Shaping a nanobody against a MoaD family protein from Halorhabdus

The target is a MoaD family protein from Halorhabdus, or possibly one domain of it: MDVSWKLFATLREAAGQAEVQVAVGTDGTVADALEELLEEYPTLETDALDGNELRAHISVVHNGVRIDEPLASDRELADGDELALLPPLSGG

The starting binder is a nanobody of 122 residues: QVQLQESGGGSVQPGGSLTLSCAASGYPISNLAMGWFRQAPGKENEGVAAIARLSGRITYADSVKGRFTISRDNAKDTVYLRMNSLKPEDTAIYYCASSSRGRYREEGYEYWGQGTQVTVSS

Residues are numbered sequentially along each chain, not by an antibody scheme. The site takes in the target's helical residues A31, D32, L34, E35, E36, L38, E39, P42, E45 and L71, and its loop residues D27, G28, L49, G51 and N52. All structures and binding effects described here, however plausible, are computed and have not been measured.

Each mutant is made from the best design so far and compared with it. Substitutions are always in the nanobody, whose binding loops are CDR1, CDR2 and CDR3. The starting design has no reliable pose on the target, so its residues have no contacts that can be assigned.

The first mutant changes R to Y at position 53, in CDR2, trading a positive charge for an aromatic ring. This is expected to hurt binding. The pose stays uncertain, leaving no contacts to explain the result.

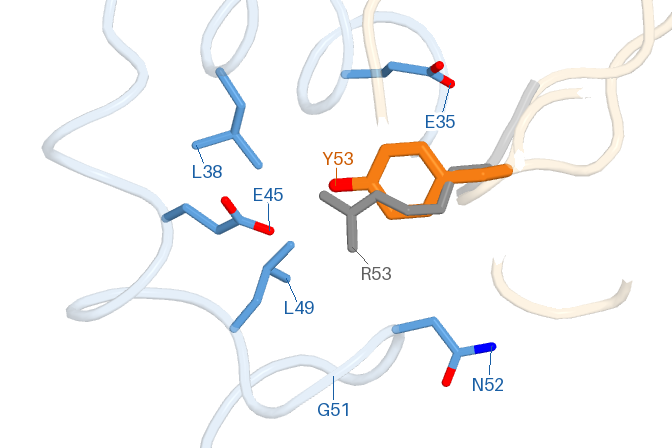
R to Y at position 53 with target E35, E45 and N52; in close-ups the old side chain is gray, the new one orange and the target's residues blue. Throughout, dashed lines are the polar contacts of just the one model drawn; the text counts only contacts that most of the models share.

The second changes G to N at position 102, adding a polar side chain to CDR3. It too is expected to hurt, and the nanobody still has no definite placement.

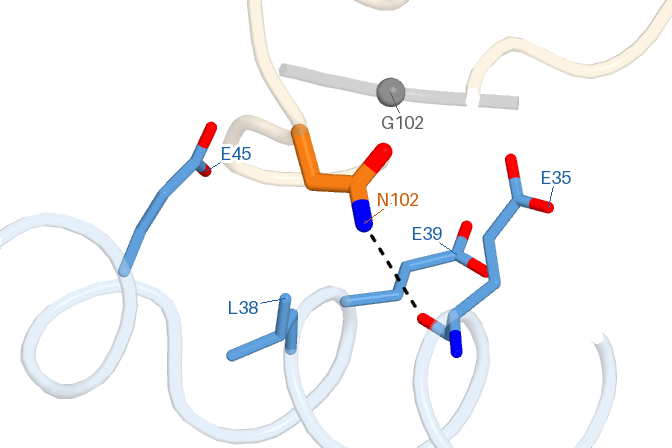
G to N at position 102, with target E35, L38, E39 and E45.

The third puts larger side chains at four positions: A to R at 52, R to Y at 53 and S to W at 55 in CDR2, and S to Y at 100 in CDR3. The set is predicted to hurt, and no dependable pose emerges.

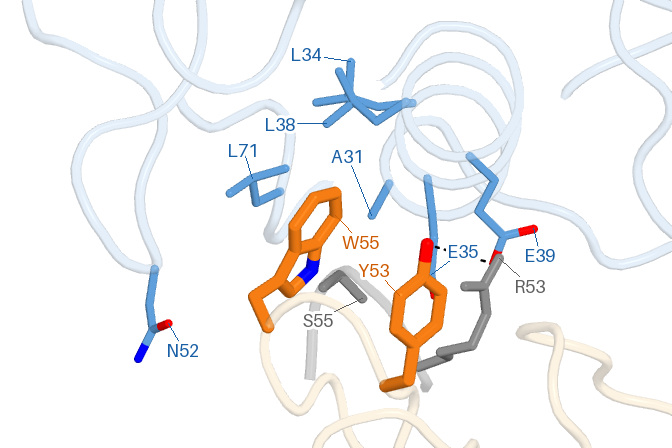
S to W at 55 and R to Y at 53, with the old binder overlaid on the new pose beside target L34, E35 and L38.

The fourth touches every loop, with N to L at position 31, S to T at 55 and G to M at 102. Together they are expected to hurt. The interface remains unresolved, so their separate effects cannot be read.

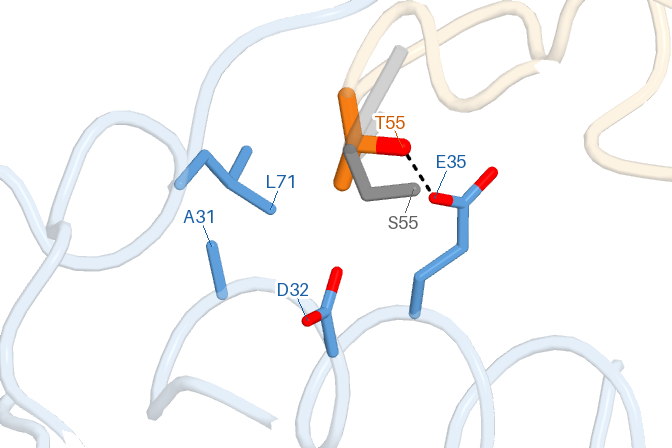
S to T at position 55, with target A31, D32, E35 and L71.

The fifth combines L to D at position 54, S to R at 100, G to S at 102 and R to N at 103. Predicted binding suffers, again without a trustworthy pose, and the starting design stays in place.

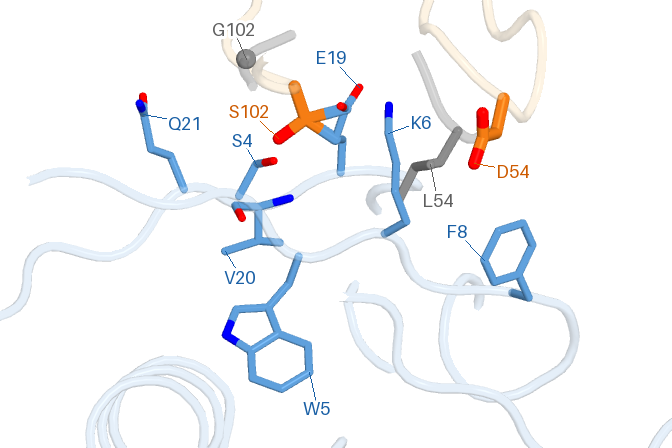
L to D at 54 and G to S at 102, with the old binder overlaid on the new pose beside target W5, K6, F8 and E19.

The sixth changes M to T at position 34 in CDR1, and G to M at 102 and Y to G at 104 in CDR3. This combination is expected to help, and it becomes the best design so far. A definite pose appears, in which the binder's M102 lies against target E35, L38, E39 and E45 and makes a backbone hydrogen bond to E39. Methionine's flexible, nonpolar chain suits leucine and the carbon stems of glutamates. Yet M102 did not suffice in the fourth mutant, so T34 or G104, though neither holds a steady contact, may let the loops take a suitable shape.

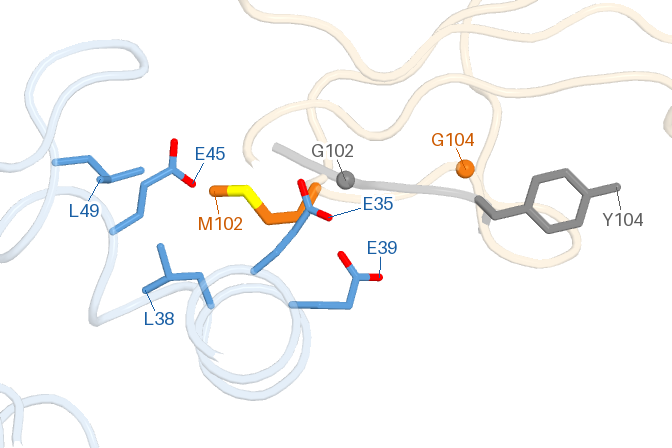
G to M at 102 and Y to G at 104, with target E35, L38, E39 and E45.

The seventh alters CDR2 with R to S at position 53, L to V at 54, S to K at 55 and R to K at 57. In the binder, R53 forms a salt bridge with target E45 and hydrogen bonds with E35, G51 and N52. L54 rests against the target's L34, E35, L49, N52 and L71. S55 sits on A31 and D32 and hydrogen bonds to D32 and E35, while R57 pairs with D27 and D32. The substitutions are expected to hurt badly, and the pose is no longer reliable. The loop keeps its net charge, which suggests that the shape and placement of side chains matter beyond charge alone.

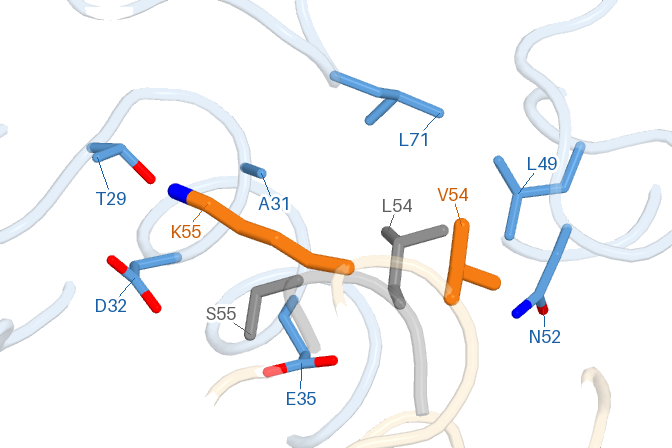
L to V at 54 and S to K at 55, overlaid on the earlier pose with target A31, D32, E35 and L49.

The eighth changes R to S at position 103, where the arginine makes a salt bridge with target E36. The expected effect is to hurt binding. S103 makes a backbone hydrogen bond to E39, but the salt bridge is gone and the binder's L54 loses touch with target L49. A short, neutral side chain probably cannot replace a charge that reaches the acidic helix.

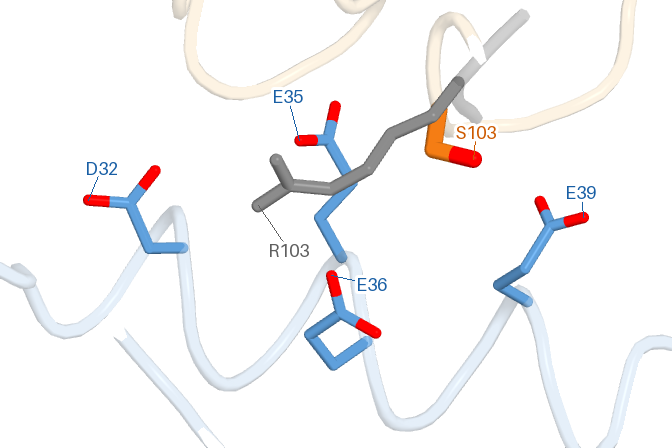
R to S at position 103, with target E35, E36 and E39.

The ninth changes L to M at position 54, S to L at 55, M to Y at 102 and R to Y at 103. All four old residues meet the helix that runs from target A31 to E39. This is predicted to hurt severely, and the pose becomes uncertain. Added bulk and lost polar bonds are both plausible causes, but no single substitution can be blamed.

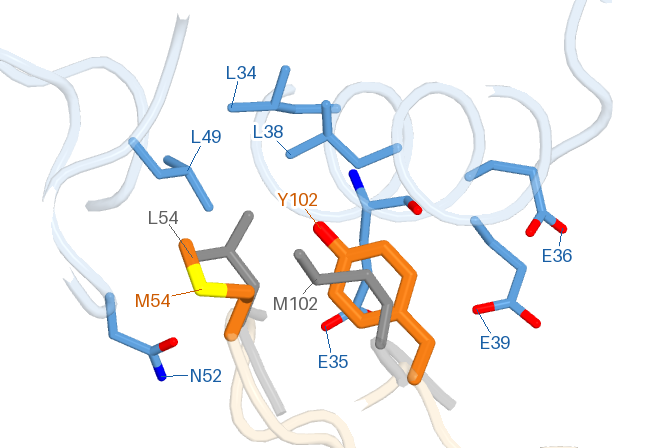
L to M at 54 and M to Y at 102, overlaid on the earlier pose with target L34, E35, L38 and E39.

The tenth changes only L to F at position 54, the leucine lodged among target L34, E35, L49, N52 and L71. It is expected to hurt greatly, with no clear pose remaining. Both residues are hydrophobic, so the likely problem is the fit of a broad, rigid ring.

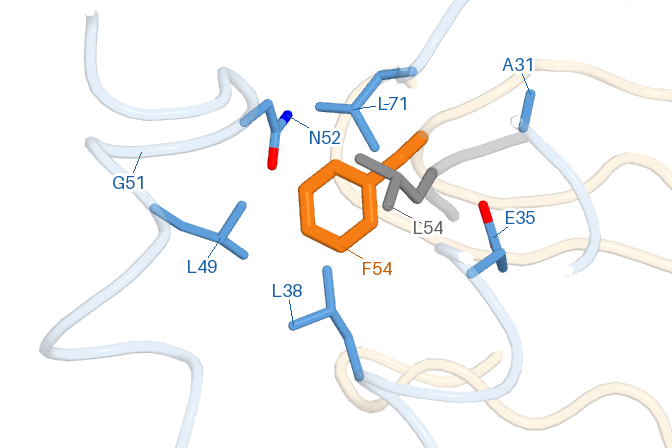
L to F at position 54, with target E35, L49, N52 and L71.

The eleventh changes R to L at position 101 in CDR3. This arginine holds target E39 by a salt bridge and a hydrogen bond to its backbone. Removing it is expected to hurt sharply, and the placement becomes unreliable. Leucine's side chain can make neither bond, suggesting that this grip on E39 is an anchor.

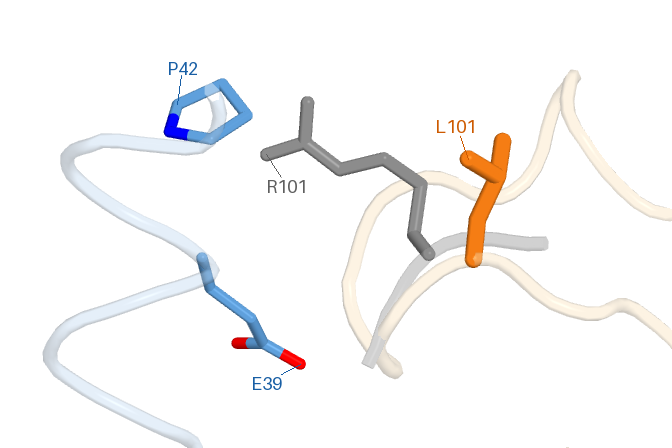
R to L at position 101, with target E39 and P42.

The twelfth changes S to T at position 55, where the serine touches target A31 and D32 and hydrogen bonds to D32 and E35. The substitution is expected to help and is carried forward. T55 keeps the bonds to E35 and now packs against that residue too, although the bond to D32 is lost. Elsewhere, the binder's R53 gives up its backbone bond to E35, and L54 its contact with L49. Threonine probably gains by adding a methyl group for packing while retaining a hydroxyl. It was also part of the fourth mutant, so a substitution should be judged in its context.

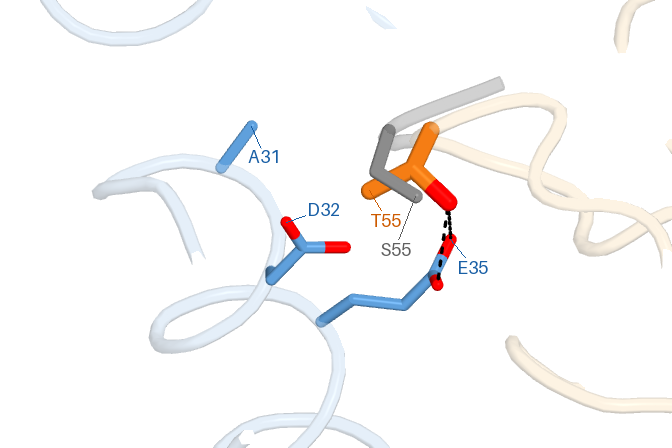
S to T at position 55, with target A31, D32 and E35.

The thirteenth changes M to H at position 102, which lies across target E35, L38, E39 and E45. A large loss in binding is expected, and the pose is no longer well defined. A stiff, polar ring probably cannot follow this surface as methionine does.

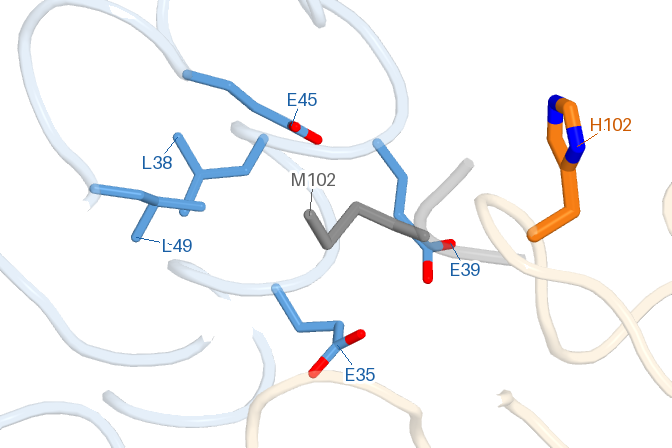
M to H at position 102, with target E35, L38, E39 and E45.

The fourteenth changes N to G at position 31, R to Y at 53, R to Y at 57 and R to A at 103. The binder's N31 only grazes target G51 and N52, while the arginines pair respectively with E45, with D27 and D32, and with E35 and E36. These changes are expected to hurt badly, leaving no credible pose. Stripping so much positive charge from opposite an acidic surface is the likely cause, though the shares cannot be separated.

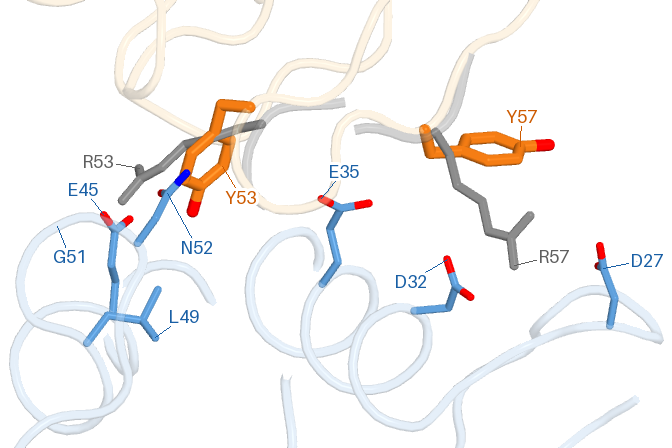
R to Y at both 53 and 57, overlaid on the earlier pose with target D27, D32, E45 and N52.

The fifteenth changes L to R at position 54, where leucine now contacts target L34, E35, N52 and L71. This is predicted to hurt heavily, and the pose again becomes uncertain. Even on an acidic target, a long, charged side chain seems ill suited to a partly hydrophobic recess. As with phenylalanine, something larger than leucine may simply not fit.

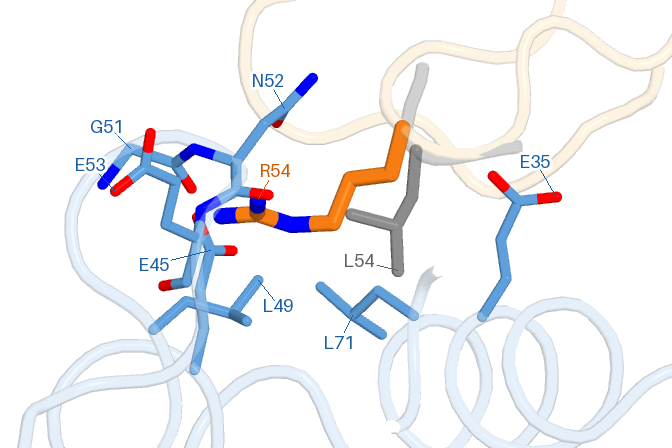
L to R at position 54, overlaid on the earlier pose with target E35, L49, N52 and L71.

The sixteenth changes N to L at position 31, I to T at 58, S to T at 99 and G to D at 108. Of the old residues, only N31 regularly reaches the target, brushing G51 and N52. The set is expected to help greatly and becomes the best design so far. L31 packs against target G51 and N52, and the binder's G104 gains a backbone hydrogen bond to E39. Meanwhile R53 loses its backbone bond to N52, and L54 its contact with L71. T58 and T99 make no lasting contact, and D108 sits near the like charge of target E39, normally a liability. Better packing by L31 may contribute, but no mutant isolates it, and the contacts do not fully explain so large a gain.

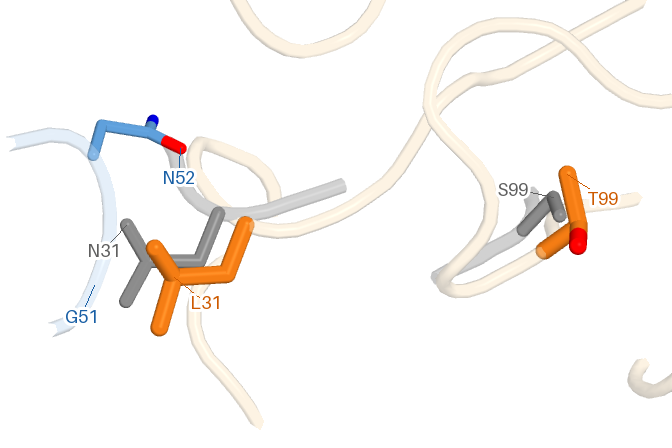
N to L at 31 and S to T at 99, with target G51 and N52.

The seventeenth changes T to S at position 55, S to T at 100, M to V at 102 and R to L at 103. Beforehand, T55 packs against target A31, D32 and E35, S100 skims E45, M102 covers E35, L38 and E39, and R103 forms salt bridges with E35 and E36. The combination is expected to hurt considerably. S55 keeps its hydrogen bonds but loses its packing, and T100 makes no stable contact. V102 still packs but lacks the backbone bond to E39, which G104 also loses, while L54 regains target L49. L103 lies against the glutamates without pairing with their charges. The losses at 55 and 103 agree with the single substitutions seen earlier and probably both contribute.

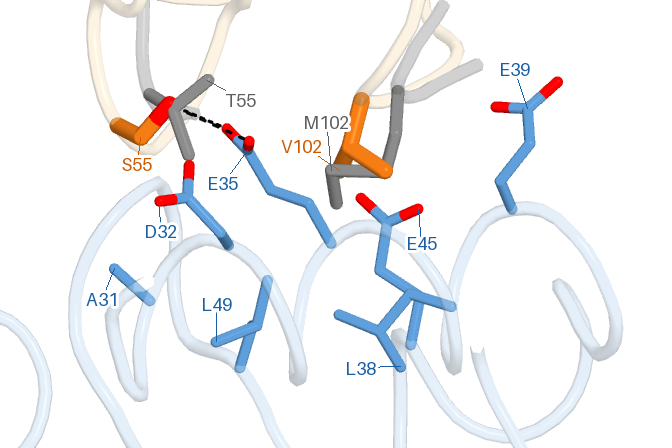
M to V at 102 and T to S at 55, with target A31, D32, E35, L38 and E39.

The best design overall is the sixteenth mutant, which has a confidently modelled interface and is predicted to bind far better than the start. It carries the substituted residues L31, T34, T55, T58, T99, M102, G104 and D108.

Its sequence is: QVQLQESGGGSVQPGGSLTLSCAASGYPISLLATGWFRQAPGKENEGVAAIARLTGRTTYADSVKGRFTISRDNAKDTVYLRMNSLKPEDTAIYYCASTSRMRGREEDYEYWGQGTQVTVSS

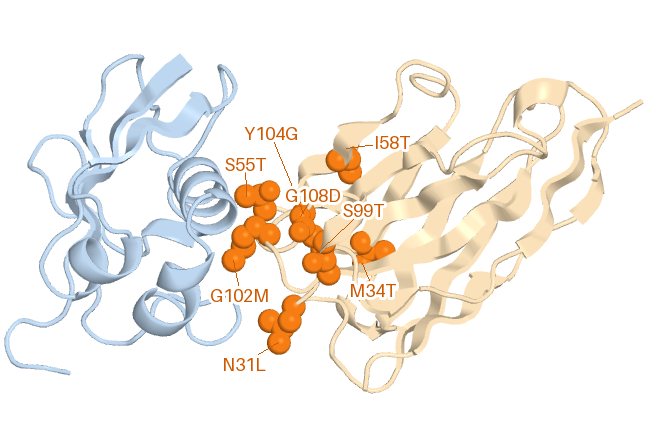
The whole final complex, with the target pale blue, the binder pale orange and the side chains that differ from the start as orange spheres.

For this target, the predictions favor a binder that sets arginines against the acidic residues and packs closely between them. Binder R53 pairs with target E45, R57 with D32, R101 with E39, and R103 with E35 and E36, and single substitutions give the clearest support to R101 and R103. For packing, the predictions favor leucine at 54 against E35 and N52, a small hydroxyl-bearing threonine at 55 against A31, D32 and E35, and flexible methionine at 102 over L38 and its neighboring glutamates. Leucine at 31 and glycine at 104 belong to this interface too, although their benefit is seen only alongside other substitutions. The changes to avoid are neutral replacements for the paired arginines, rings at 54 or 102, and a bulky charge at 54.